The starting design was a nanobody modelled against a UPAR/Ly6 domain-containing protein from oysters (Ostreidae).

Target sequence: MVRDICSIAELAPHPPIHCQVCGDYDSNIPCDLASVYKGSFVACTEGAYCMNDVVHEQGNVKTFKRCVNETVCRNLWMSQTSDQDHCTNYGNVMVSGDYSCHYCCTTDRCNRGLIPDPSTYYIKA

Starting nanobody: QVQLQESGGGLVQAGGSLRLSCAASGSTRSFRTMGWYRQAPGKQREFVAISLGEITLYAGSVKGRFTISRDNAKNTVYLQMNSLEPEDTAVYYCNVLRGNDEYWGQGTQVTVSA

Predicted structure:
Amino acid sequence: MVRDICSIAELAPHPPIHCQVCGDYDSNIPCDLASVYKGSFVACTEGAYCMNDVVHEQGNVKTFKRCVNETVCRNLWMSQTSDQDHCTNYGNVMVSGDYSCHYCCTTDRCNRGLIPDPSTYYIKA
Amino acid sequence: QVQLQESGGGLVQAGGSLRLSCAASGSTRSFRTMGWYRQAPGKQREFVAISLGEITLYAGSVKGRFTISRDNAKNTVYLQMNSLEPEDTAVYYCNVLRGNDEYWGQGTQVTVSA
């Protein structure tokens, strides 16, 4: 049984990583606070990466956690977040007005807490 | 099936203005993530502006000159381009994300003459 699985897996993508998942980004339903820091991890079967969305709107911080594919990582992390000082140096740069940071990370269970460790961030090959 | 249709491109002199529109059809739901990219000949497609609900972001090269806006009732995103420069010449593409799905328009040509 295990040997048969190995023959297929040798040509397939890596096994799914596990991500915290809470809220619903597209419906603007944020995670509750407990889920941000202490939520369970689930297999990321519809993508290969974990994403933490940290949204600052009208003085409120909303967090979303989701399983994403490479397209979302390239759009929201690479194009929108990775070159913004207030995101890459989160909490240490003053920002007037609303903003959002979208962190895409690549290793198993990488998205615990608010901001993933920079060593886990997606890097475009 | 979601389809995106850009309009509003054309030829304009440097210092001029254009307003691009992108209408999404084939879905009754509004999109939270709508944006604009552009591609000049021989260059990679690059980010221009994005609307993330009420939050907007701009590439540094267009900040202060371009304004993204949306009309959720029409499922339409706009790009107001002011103080255009020859370096802004490109095909401009509308982009929409929902979940892990990405949709692109066919593009509209913007040409800025000196």

Numbering runs sequentially along each chain rather than by an antibody scheme. The structures and binding effects below, however reasonable they look, were computed and not measured.

The nanobody's CDR1 met target Tyr25 and Asn28 through Arg32. CDR2 lay against target Glu57, Asp98, Tyr99, Ser100, His102 and Gln80, while CDR3 reached target Asp26, Val68, Asn69 and the helical stretch from Thr71 to Leu76. From the framework, Tyr37 hydrogen-bonded to target Asn75 and Phe47 rested on target Gln80. All substitutions were made in the nanobody, each step building on the running best.

## Step 1: I50H/I55E

Ile50 packed on target Gln80, and Ile55 on target Glu57, Asp98, Tyr99 and Ser100. The pair underperformed the starting design in silico. No reliable pose emerged, so the new contacts were unknown, though a glutamate beside two acidic target residues could have been repelled.

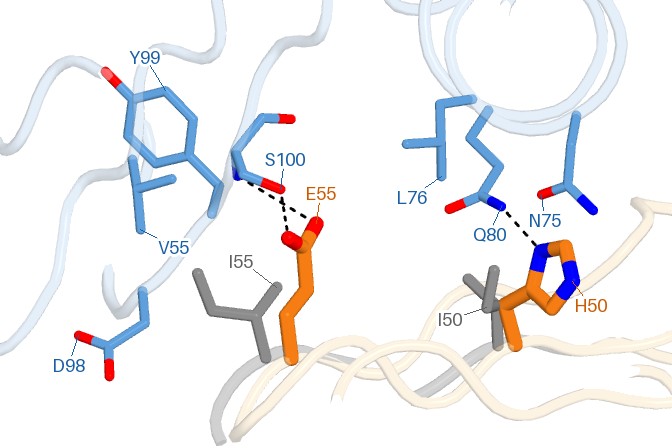
I50H/I55E near target Gln80, Asp98 and Tyr99, with old side chains gray, new ones orange and target residues blue. The close-ups each come from a single predicted structure, whose polar contacts are dashed; the text counts only contacts that most of the models share.

## Step 2: E54S/I55V

Glu54 only grazed target Glu57, next to Ile55's patch. This variant outperformed the start and became the running best. Ser54 hydrogen-bonded to target Glu57 and Asp98, and Val55 kept the packing on target Asp98, Tyr99 and Ser100. Trading a negative charge for a hydroxyl probably suited this acidic spot, although neither substitution was tested alone.

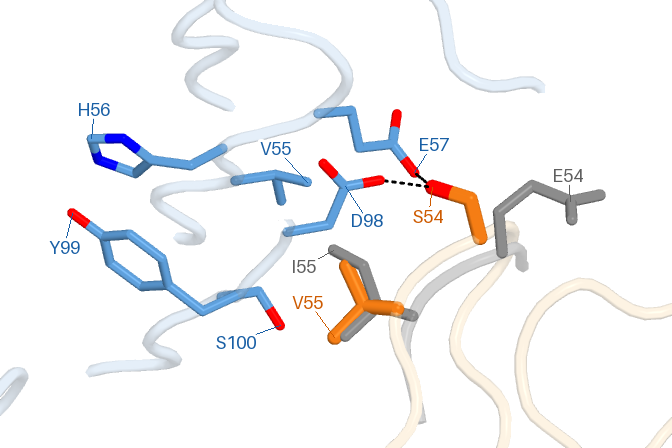
E54S/I55V with target Glu57, Asp98, Tyr99 and Ser100.

## Step 3: L57N

Leu57 in CDR2 lay against target Gln80. In silico, asparagine outperformed leucine and was carried forward. Asn57 hydrogen-bonded to that glutamine, suggesting that an amide was a better partner for this polar residue than a hydrocarbon.

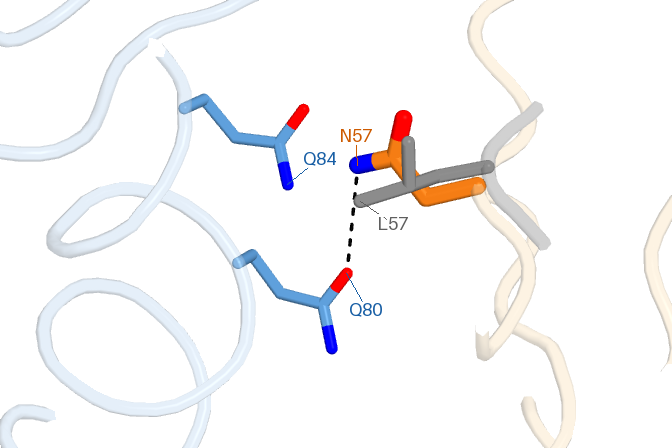
L57N beside target Gln80 and Gln84.

## Step 4: R32L/L52F

Arg32 hydrogen-bonded to target Asn28 and the Tyr25 backbone, packed on both residues and Phe64, and now formed a salt bridge with target Glu57. Leu52 made only glancing contacts, including target Tyr25 and His102. The variant underperformed the running best by a wide margin. Leu32 merely packed on target Asp26 and Asn28, and Phe52 hardly reached the target. Losing arginine's polar bonds likely contributed.

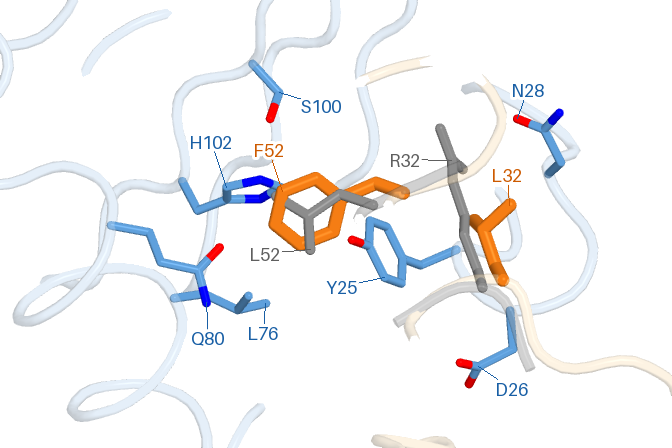
R32L/L52F among target Tyr25, Asp26, Asn28 and His102.

## Step 5: T33L/S54G

Thr33 brushed target Tyr25 and Leu76, while Ser54 bonded to target Glu57 and Asp98. Together the substitutions underperformed heavily in silico. Leu33 packed on both its neighbours, but Gly54 lost serine's hydrogen bonds, and the Arg32 salt bridge and Asn57 bond also disappeared. The added packing apparently could not make up for the polar losses.

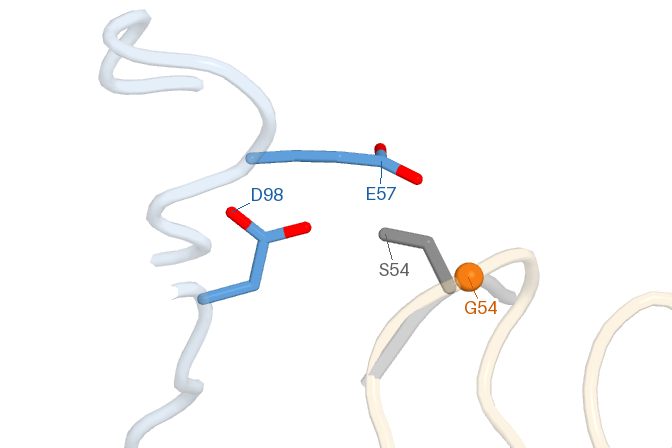
S54G next to target Glu57 and Asp98.

## Step 6: R32F/L97F

Arg32 held its network around target Tyr25 and Asn28, and Leu97 in CDR3 packed on target Asn75 and Leu76. With phenylalanine at both sites, the design underperformed. Phe32 packed without hydrogen bonding, Phe97 shifted toward target Thr71 and Val72, and binder Asn95 lost its bond to target Asn75. Aromatic bulk seemed a poor exchange for those bonds.

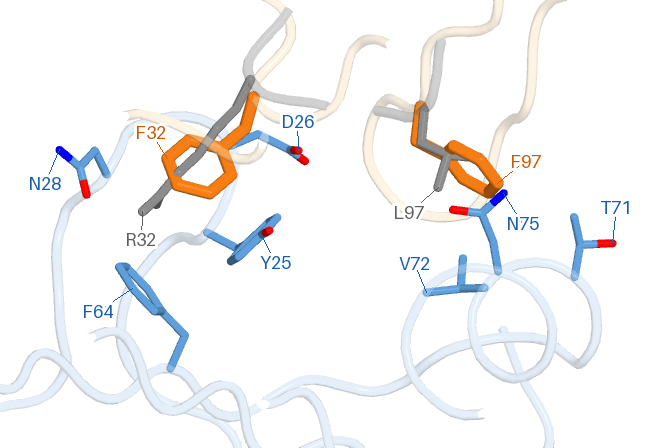
R32F/L97F with target Tyr25, Asn28, Thr71, Val72 and Asn75.

## Step 7: N57Y/N100Y

Asn57 bonded to target Gln80. Asn100 in CDR3 bonded to the backbone of target Cys67 and Asn69 and packed on Val68. The double tyrosine variant underperformed sharply. Tyr57 bonded to the target Ser100 backbone instead, and Tyr100 spread toward target Glu46 and Gly47 but lost asparagine's side-chain bonds. Binder Asn95 and Leu97 also lost helix contacts, perhaps because the rings displaced CDR3.

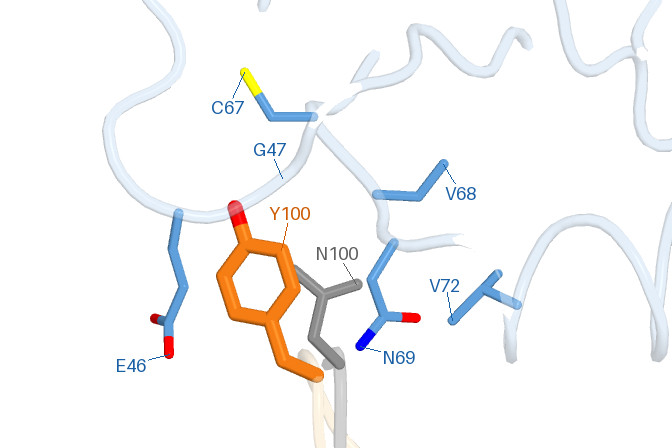
N100Y near target Glu46, Gly47, Cys67, Val68 and Asn69.

## Step 8: N57L/E102D

Asn57 was paired with target Gln80, and Glu102 in CDR3 leaned on target Thr71. Here the design underperformed the running best severely. Leu57 returned to simple packing, undoing step 3, and binder Asn95 lost its bond to target Asn75. Asp102 still touched target Thr71, so its share of the drop was unclear.

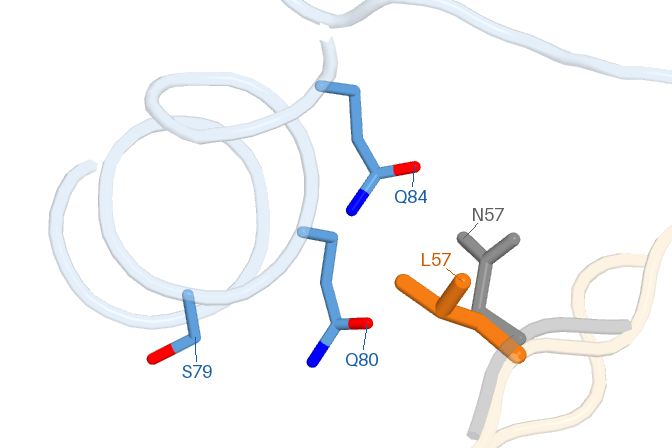
N57L beside target Ser79, Gln80 and Gln84.

## Step 9: S54T/E102G

Ser54 bonded to target Glu57 and Asp98, and Glu102 packed on target Thr71. The combination underperformed in silico. Thr54 preserved serine's hydrogen bonds, whereas Gly102 scarcely reached target Thr71 and binder Leu97 came off target Asn75. That pointed tentatively to lost CDR3 packing.

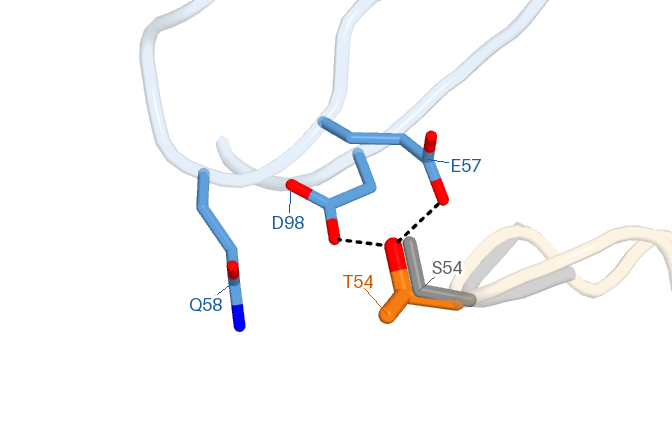
S54T with target Glu57, Gln58 and Asp98.

## Step 10: S54G/N100P

Ser54 engaged the target's acidic pair, and Asn100 the backbone of target Cys67 and Asn69. Replacing both gave a design that greatly underperformed. It had no dependable pose to inspect. Glycine lacks the hydroxyl, and proline lacks both a side-chain amide and a backbone NH, so both anchors were plausibly lost.

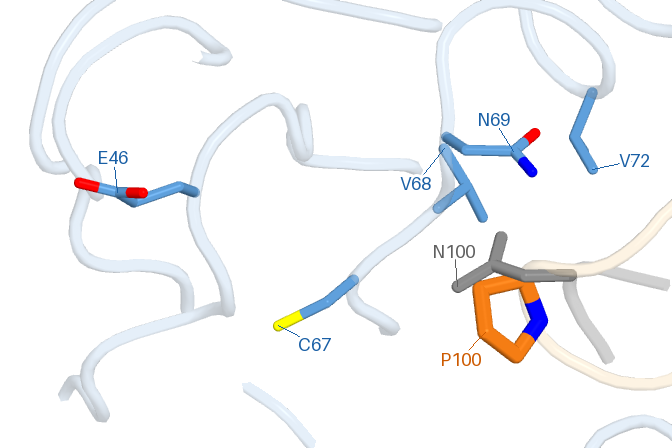
N100P near target Cys67, Val68 and Asn69.

## Step 11: I50V/R98Q

Ile50 rested on target Gln80, and Arg98 in CDR3 on target Asp26. The variant roughly matched the running best and was not kept. Val50 retained its contact, while Gln98 drew away from the aspartate. Binder Thr33 and Glu102 gained hydrogen bonds to target Tyr25 and Asn75, respectively, possibly offsetting the loss of Asn57's bond.

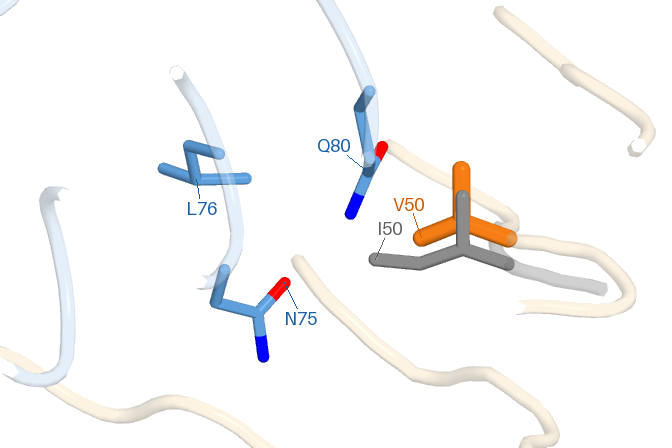
I50V with target Asn75, Leu76 and Gln80.

## Step 12: R32T/I50V

Arg32 spanned target Tyr25, Asn28, Glu57 and Phe64, and Ile50 touched target Gln80. In silico, this pairing underperformed. Thr32 packed on target Tyr25 and bonded to Asp26, Val50 kept its contact, and binder Tyr37 lost its bond to target Asn75. Since I50V had appeared tolerated in step 11, threonine's short reach was the likelier cause.

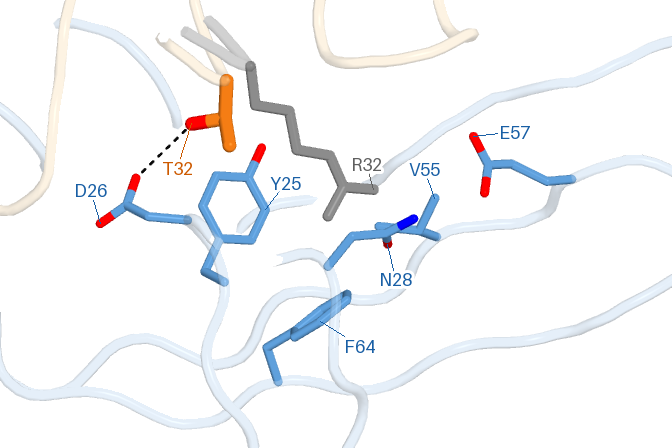
R32T among target Tyr25, Asp26, Asn28 and Glu57.

## Step 13: I50L/N100Q

Ile50 packed on target Gln80, and Asn100 bonded to the target backbone at Cys67 and Asn69. The result underperformed by a long way. Leu50 packed as before, but Gln100 lay on target Cys67, Val68 and Asn69 without hydrogen bonds. One extra methylene may have put the amide out of register.

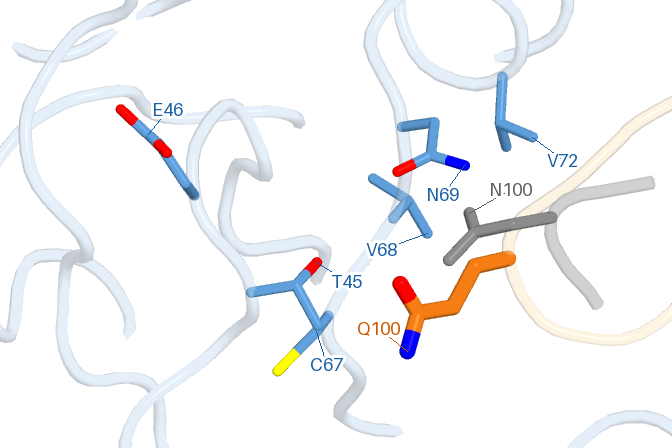
N100Q against target Cys67, Val68 and Asn69.

## Step 14: R32L

Arg32, with its hydrogen bonds and salt bridge around target Tyr25, Asn28 and Glu57, was changed alone. Leucine underperformed arginine in silico. Only packing on target Tyr25 remained, supporting the value of a long polar side chain here. The drop was smaller than in step 4, implying that L52F had added to that loss.

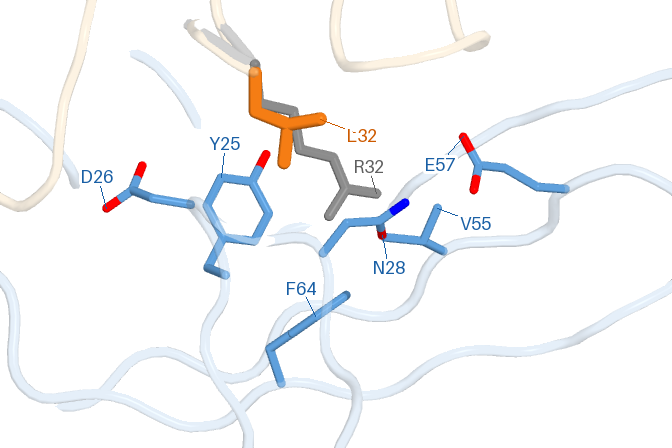
R32L with target Tyr25, Asn28, Glu57 and Phe64.

## Step 15: R29S/G53N

Arg29 in CDR1 had no stable target contact, and Gly53 in CDR2 skimmed target Glu57. This design underperformed the running best. Neither new residue engaged the target firmly, while the Arg32 salt bridge, Ser54's backbone bond and Asn57's bond vanished. Replacing glycine may have strained the CDR2 turn.

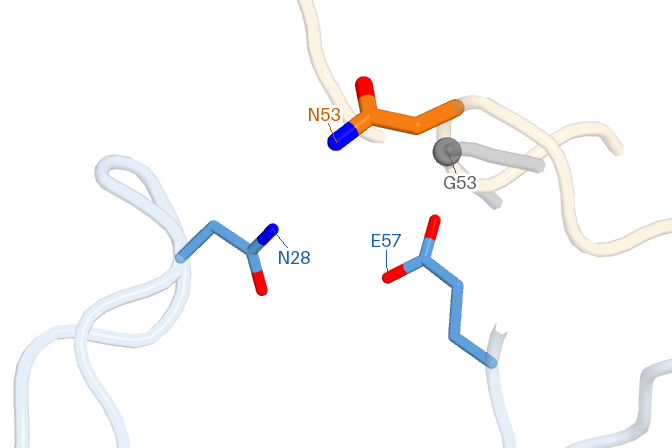
G53N near target Asn28 and Glu57.

## Step 16: T33N/I50G

Thr33 lightly touched target Tyr25 and Leu76, and Ile50 packed on target Gln80. The pair outperformed the running best in silico and was kept. Asn33 packed on and hydrogen-bonded to target Tyr25, while Gly50 largely left target Gln80. Binder Phe47 gained contact with target Ser79, and Leu52 with target Val55. Arg32's salt bridge was lost, and Asn57 now bonded to the Gln80 backbone. The new amide, the freed space or both may have improved the fit.

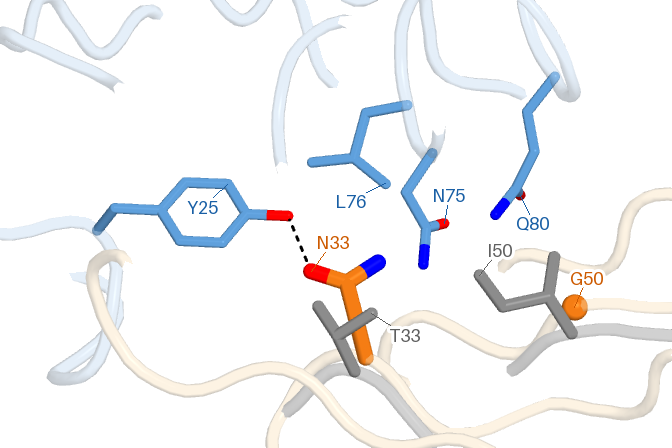
T33N/I50G with target Tyr25, Asn75, Leu76 and Gln80.

## The final design

The best design overall carried T33N/I50G/E54S/I55V/L57N. It far outperformed the start in silico, with a confidently predicted interface.

Final nanobody: QVQLQESGGGLVQAGGSLRLSCAASGSTRSFRNMGWYRQAPGKQREFVAGSLGSVTNYAGSVKGRFTISRDNAKNTVYLQMNSLEPEDTAVYYCNVLRGNDEYWGQGTQVTVSA

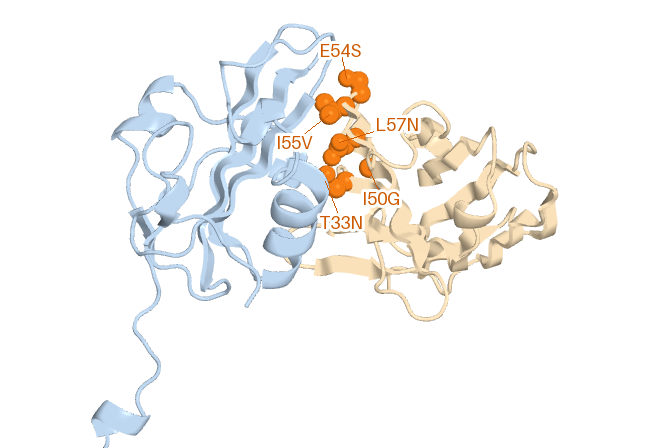
The final complex, with the target pale blue, the binder pale orange and side chains that differ from the start as orange spheres.

The predictions favored well-placed polar groups over extra bulk. On the binder, that meant Arg32 and Asn33 at the target's Tyr25 and Asn28 patch, a small hydroxyl at position 54 facing target Glu57 and Asp98, and compact Val55 against target Asp98 and Tyr99. Asn57 suited target Gln80, and Asn100 fitted the target backbone around Asn69. Binder Tyr37, Asn95, Leu97 and Glu102 held the target helix around Asn75, while position 50 needed no side chain when paired with Asn33.

The predictions argued against replacing Arg32 or Asn100, putting glycine at 54, trimming Glu102, placing acidic residues at 54 or 55, and adding aromatic rings at 52, 57 or 97. Only L57N and R32L were tested alone, so the other preferences remained inferences from paired substitutions.